Engineer: A lone phenylalanine stands out among the small, aliphatic and acidic side chains of this largely helical site. The target is a carrier domain-containing protein from Ellagibacter isolourithinifaciens, and the binder is a 93-residue minibinder.

Target sequence: MDRLLAAKRGASLVCEEFESDRAAGKLDEPRVESLVRRFILAKFRLDEKEAEPAGDNLEKLAQASLAKMLKIAPDLVKSEDKAANCDGADSATVKQALMIMALQKEFHVQLDCFRAGLCHSVGELAALVWQATR

Starting binder sequence: SALRAYAKQLKSQILIIVASRVKRLKKEFGLSDEEVKALILKSLTKSFNAAKEYIRSTFPSSYSEDDIEDAVEVFDLNEDEADEKFEEVKKAD

Structure prediction before any mutation:
């Protein structure tokens, strides 16, 4: 309960900052990218140290989150083997989909579902959010 | 129901992500049509099962059992949908 509540509070704080900056006319693309990254890490229950090996890659971030929750070493979810990639990535696919849906809801933006699903990186997804705020 | 509509949105997002990933793997590894079809079927089967568990574990405090099972049925794998995604991925370059 407390960890779930803490994760929801972290994501909610990011959304409050987004709305405040939007209302004040302070948003720019780098700021939106920073806020989107913080939102994603909160939803995935990752701190920056845990996220570092995945960098900006959305699929790898989702895989890291899944591995953390399943207490499995992250290298068991690697994408170098077709079979291993499918097995690990399928559960990570649901996490990525849930994150995209939560982002639209919490940031009050409407994203093209097709374009959002094609994004490989936090930067690409953040660009869609920035475009949706214009 | 509101939960069924939510499930349909989640399904749509999953379908797009799976297709995008399989397209990348097809290019990277030179997958045959048979390998692409198998990969789509495996990916959808596992992702839909995970989505069913997510719905069943997350919403019992908010929705009736009937509403939950109605939403879970959204993720019953449909051969026509799998075939449609296969054709979509096959047309990529």
């Amino acid at each position: 309960m407390d960890r779930l509540l803490a994760a929801k509070r972290g994501a909610s704080l990011v959304c409050e900052e987004f709305e405040s900056d939007r209302a004040a006319g302070k948003l720019d693309e780098p700021r939106v990218e920073s806020l989107v990254r913080r939102f994603i890490l909160a939803k995935f229950r990752l701190d920056e140290k845990e996220a570092e090996p995945a960098g900006d890659n959305l699929e790898k971030l989702a895989q890291a989150s899944l591995a953390k929750m399943l207490k499995i070493a992250p290298d068991l979810v690697k994408s170098e083997d077709k079979a291993a990639n499918c097995d690990g990535a399928d559960s990570a696919t649901v996490k990525q989909a849930l994150m995209i849906m939560a982002l639209q809801k919490e940031f009050h933006v409407q994203l093209d579902c097709f374009r959002a699903g094609l994004c490989h990186s936090v930067g690409e997804l953040a660009a869609l959010v920035w475009q949706a705020t214009r | 129901s509101a939960l069924r509509a939510y499930a349909k949105q989640l399904k749509s997002q999953i379908l797009i992500i799976v297709a995008s990933r399989v397209k990348r793997l097809k290019k990277e590894f030179g997958l045959s049509d048979e390998e692409v079809k198998a990969l789509i079927l495996k990916s959808l089967t596992k992702s839909f099962n995970a989505a069913k568990e997510y719905i069943r574990s997350t919403f019992p405090s908010s929705y009736s059992e009937d509403d939950i099972e109605d939403a879970v049925e959204v993720f019953d794998l449909n051969e026509d949908e799998a075939d449609e995604k296969f054709e979509e991925v096959k047309k990529a370059d």

How does the binder sit at the outset?

Analyst: All the structures and effects here are computed rather than measured, and real binding could differ. The binder's first helix runs along the target from M101 past A97 and that phenylalanine, F114, to E59. Its second helix lies by the target's D90 and L98.

Engineer: What does Q13->K do in the binder's first helix?

Analyst: Predicted binding is sharply reduced. The binder's Q13 lies against the target's A97, I100 and C113 and hydrogen bonds to the backbone of C113. The lysine mutant has no reliable placement, so its contacts are unknown. A neutral amide probably suits this mostly nonpolar spot better than a charge that needs water around it.

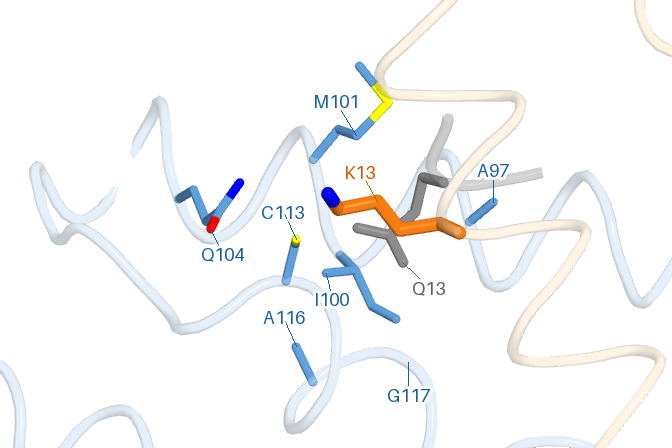
Q13->K beside the target's A97, I100 and C113, with the old side chain in gray, the new one in orange and target residues in blue. In every panel, a dashed line is a polar contact in that particular model; the description keeps to bonds found in a majority of the models.

Engineer: And L10->K, a turn earlier on that helix?

Analyst: Predicted affinity falls steeply, and the complex cannot be modelled with confidence. The binder's L10 nestles among the target's A97, L98 and M101. That hydrophobic patch offers nothing to pair with a positive charge, which likely explains the loss.

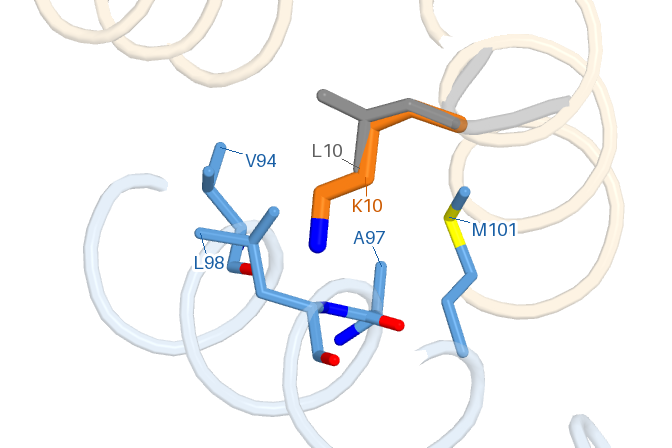
L10->K, overlaid on the parent's pose, with the target's V94, A97, L98 and M101.

Engineer: How does I17->H fare, also in the first helix?

Analyst: It is predicted to weaken binding greatly. Like isoleucine, histidine touches the target's T93, Q96, A97 and G117, and it adds a hydrogen bond to the G117 backbone. Nearby, the binder's I14 gains contact with the target's V94, while its Q13 loses I100. A flat, polar ring may fit here less well than a branched hydrocarbon, despite the extra bond.

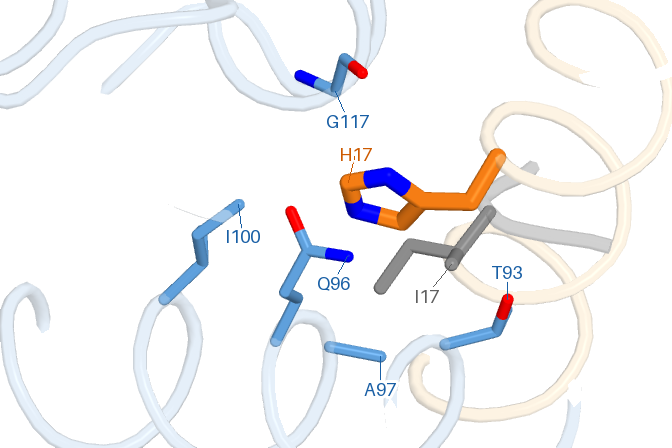
I17->H among the target's T93, Q96, A97, I100 and G117.

Engineer: What about A50->I together with Y54->D, in the second helix?

Analyst: Predicted binding is improved, and this mutant becomes the parent sequence. The binder's A50 only grazes the target's S91 and V94, whereas isoleucine rests against both and reaches E80 and D90. At position 54, aspartate keeps tyrosine's contact with the target's L98 and adds a salt bridge to K78. Filling a gap and pairing charges could each help, and this mutant cannot separate them.

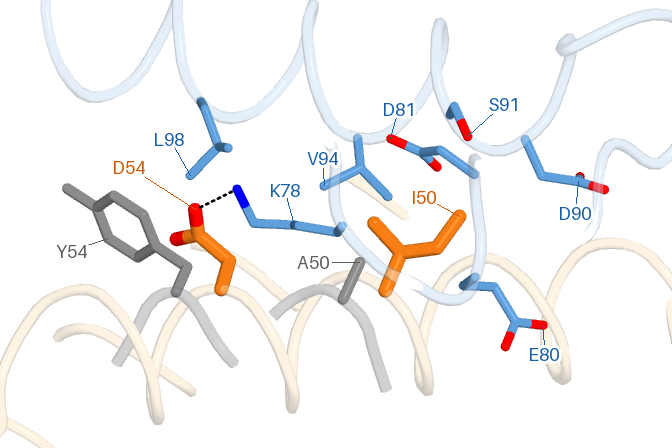
A50->I and Y54->D with the target's K78, E80, D90, S91, V94 and L98.

Engineer: What comes of K42->N, earlier in the second helix?

Analyst: Predicted affinity falls. The binder's K42 forms a salt bridge with the target's D87 in the starting design, but in the current parent sequence it merely brushes N85. Asparagine makes no lasting contact. So small a change in contacts explains little, though losing a positive charge near an acidic surface may matter.

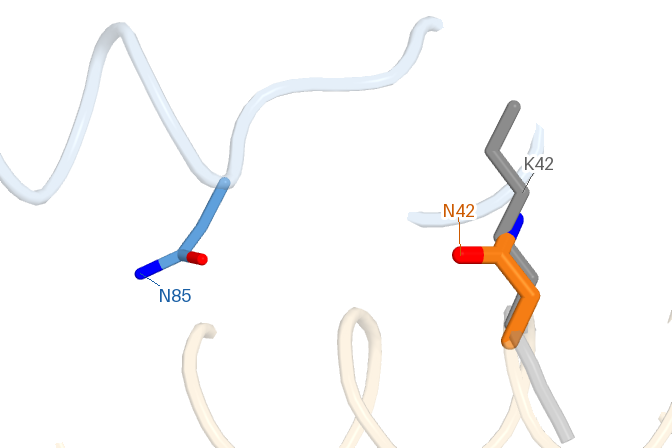
K42->N near the target's N85.

Engineer: Suppose that helix takes S43->N and D54->Q.

Analyst: The pair is predicted to weaken binding. Serine and asparagine at binder position 43 both just skim the target's D90. Glutamine at 54 stays against L98 but gives up aspartate's contact and salt bridge with K78. That is the visible loss, but either substitution could be responsible.

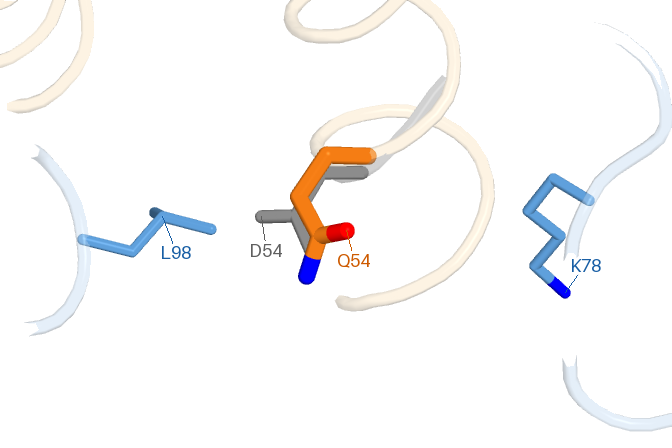
D54->Q with the target's K78 and L98.

Engineer: What happens with R24->F, toward the end of the first helix?

Analyst: There is a large drop in predicted affinity. The binder's R24 forms a salt bridge with the target's E59, and phenylalanine finds no stable partner. This edge of the site appears to need a long side chain that can pair with a carboxylate.

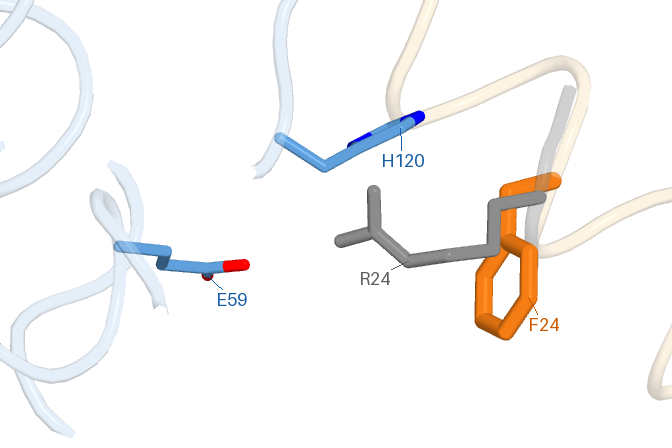
R24->F with the target's E59 and H120.

Engineer: And A51->S in the second helix?

Analyst: Predicted binding is heavily reduced, with no dependable pose for the mutant. The binder's A51 has only a glancing contact with the target's V94, which hardly accounts for the effect. Serine is more polar and less favorable in a helix, so it may disturb the binder's own structure.

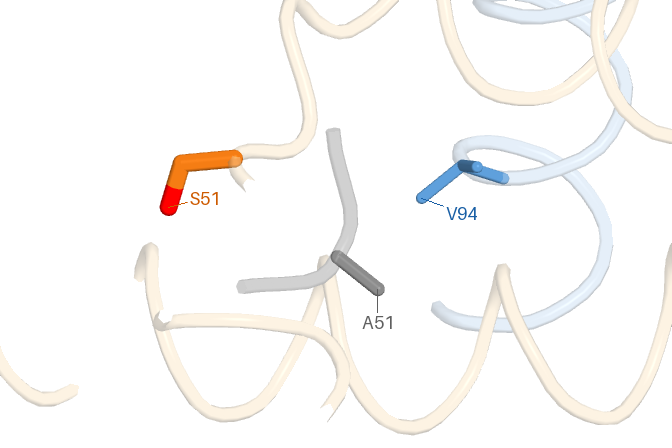
A51->S, overlaid on the parent's pose, near the target's V94.

Engineer: Where does I16->V lead, in the first helix?

Analyst: Predicted affinity rises, and the substitution joins the parent sequence. Valine at binder position 16 touches the same target residues as isoleucine: C113, F114 and G117. The contacts therefore don't explain the gain. With one carbon fewer, it may sit more comfortably beside the aromatic ring while staying hydrophobic.

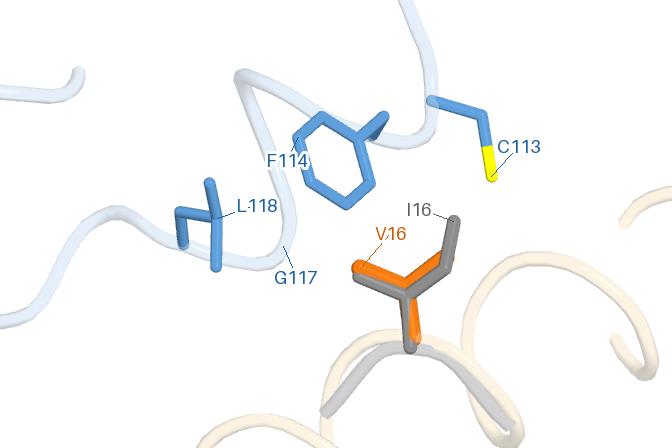
I16->V with the target's C113, F114, G117 and L118.

Engineer: What if D54->Y restores the original residue in the second helix?

Analyst: Predicted binding is essentially unchanged, so D54 stays. Both side chains lie against the target's L98, and the salt bridge to K78 is absent from this parent's model even with aspartate. That bridge looks dispensable, which suggests that A50->I supplies most of the gain from the earlier pair.

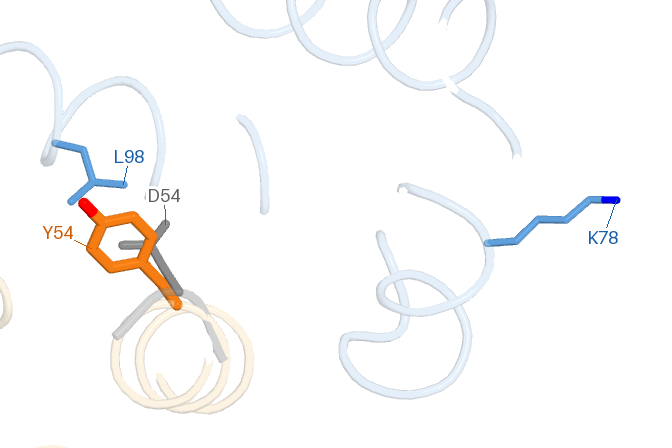
D54->Y with the target's K78 and L98.

Engineer: How do S43->Y and I50->L behave together in that helix?

Analyst: They are predicted to weaken binding severely. Tyrosine at binder position 43 presses against the target's D90, which serine hardly reaches. Leucine at 50 keeps isoleucine's contacts with D90, S91 and V94 and adds E80. Meanwhile, the binder's R21 trades its salt bridge with D90 for one with E59. Crowding around D90 or leucine's different branching could be at fault, so neither substitution can be singled out.

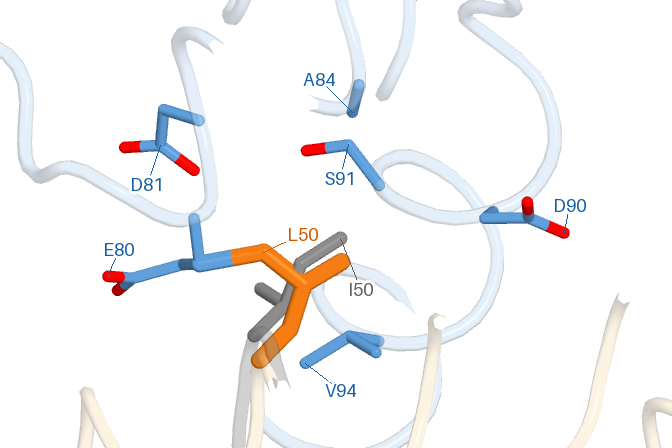
I50->L with the target's E80, D90, S91 and V94.

Engineer: What about R24->K in the first helix with S47->L in the second?

Analyst: Predicted affinity falls a long way, and the binder adopts a different pose. Its R24 pairs with the target's E59 and hydrogen bonds to H120, while S47 sits lightly against D90, T93 and V94. Neither replacement keeps a consistent contact. Lysine lacks arginine's broad hydrogen-bonding head, and leucine may be too bulky for serine's place, but their effects are entangled.

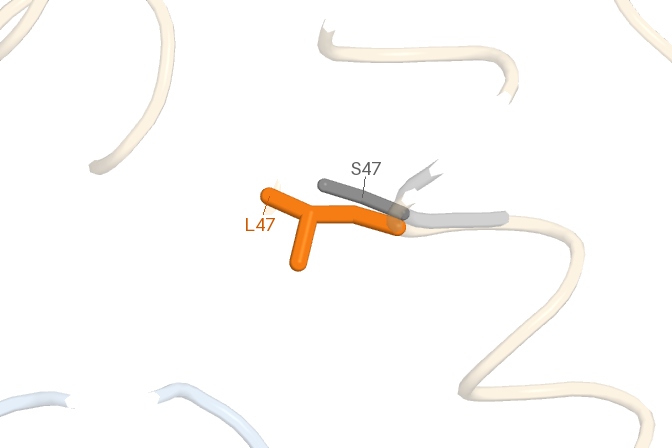
S47->L, with no target residue near enough to be drawn.

Engineer: What does E53->Q do in the second helix?

Analyst: Predicted binding stays about level, and the parent sequence keeps glutamate. The binder's E53 rests against the target's K78, while glutamine only brushes K78 and E80. A negative charge here seems to contribute little.

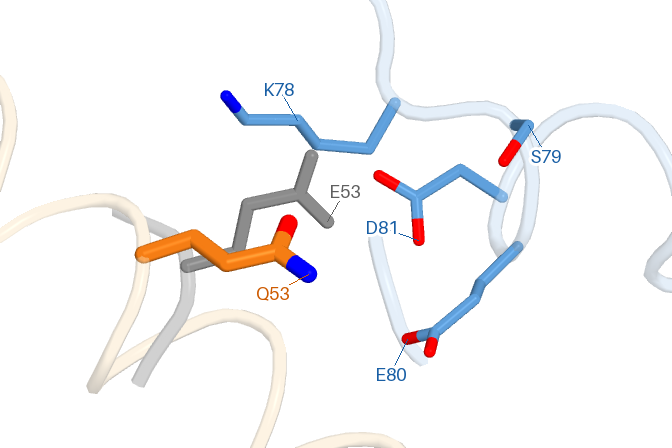
E53->Q near the target's K78, S79, E80 and D81.

Engineer: And Q9->Y, early in the first helix?

Analyst: It is predicted to weaken binding drastically. The binder's Q9 lies along the target's M101, and the tyrosine mutant yields no trustworthy arrangement. Aromatic rings often pair well with methionine, but the binder's Y6 and L10 already touch this one, so there may be no room.

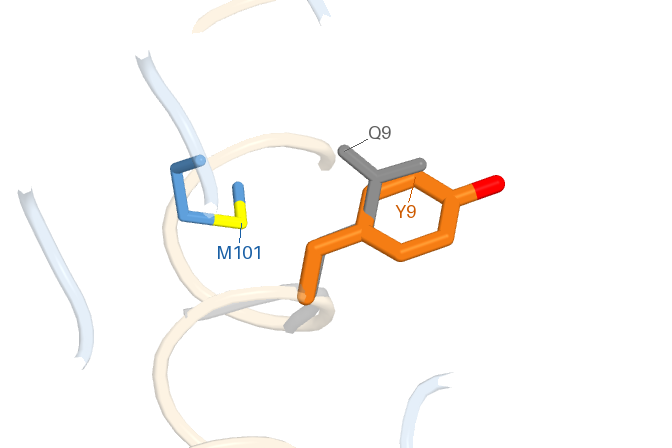
Q9->Y, overlaid on the parent's pose, beside the target's M101.

Engineer: How does E88->K fare, in the fourth helix?

Analyst: Predicted binding is improved, and K88 enters the parent sequence. Glutamate scarcely meets the target's F114, whereas lysine lies against it. The binder's V89 also gains contact with the target's L118, and its A92 with F114. Lysine's long hydrocarbon stem and positive tip plausibly suit an aromatic ring better than a carboxylate does.

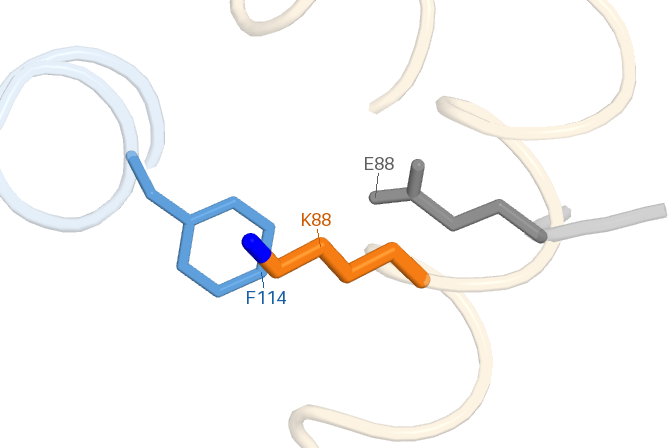
E88->K beside the target's F114.

Engineer: What about F29->K, at the far end of the first helix?

Analyst: Predicted affinity hardly moves, and F29 is retained. Neither residue holds a contact with the target. The binder's K88, V89 and A92 do lose their contacts with F114 and L118, with no evident penalty, so those contacts may not be the whole reason for the gain with E88->K.

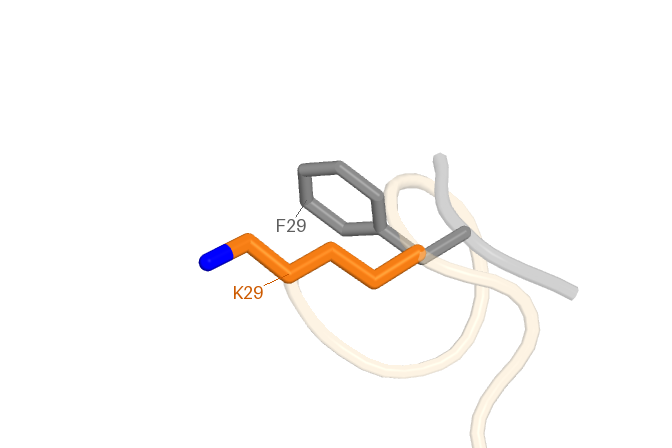
F29->K, with no target residue within drawing range.

Engineer: Which design comes out best overall?

Analyst: The one carrying I16->V, A50->I, Y54->D and E88->K. Its predicted binding is greatly improved over the start, and its interface is modelled with confidence.

Final binder sequence: SALRAYAKQLKSQILVIVASRVKRLKKEFGLSDEEVKALILKSLTKSFNIAKEDIRSTFPSSYSEDDIEDAVEVFDLNEDEADEKFEKVKKAD

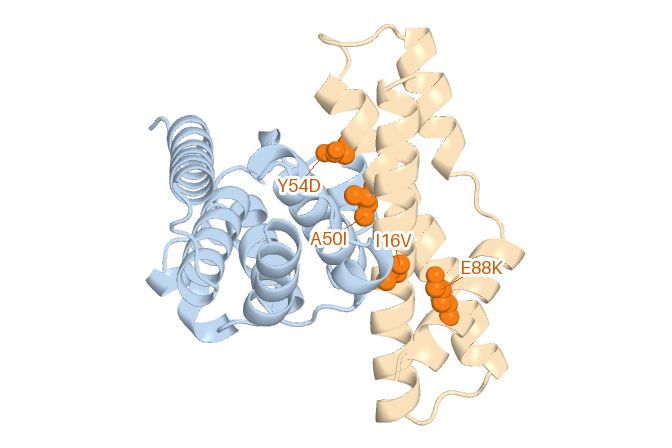
The whole final complex, with the target in pale blue, the binder in pale orange and the side chains that differ from the start as orange spheres.

Engineer: So what does this target want from a binder?

Analyst: The predictions favor a first helix that covers the target's nonpolar stretch from A97 to G117, with leucine at binder position 10, isoleucine at 17, compact valine at 16 and neutral glutamines at 9 and 13. Arginine suits 24, opposite the target's E59, and the binder's R21 and S47 bond to the target's D90 in the final model.

In the second helix, they favor lysine at 42, isoleucine at 50 against the target's V94, and alanine at 51. Position 53 accepts glutamate or glutamine, and 54 accepts aspartate or tyrosine. Near the target's F114, lysine is preferred to glutamate at binder position 88.

They argue against lysine at 10 or 13, against the rings tested at 9, 17 and 24, and against serine at 51. Larger residues at 43 and 47 are also suspect, although they appear only in double mutants.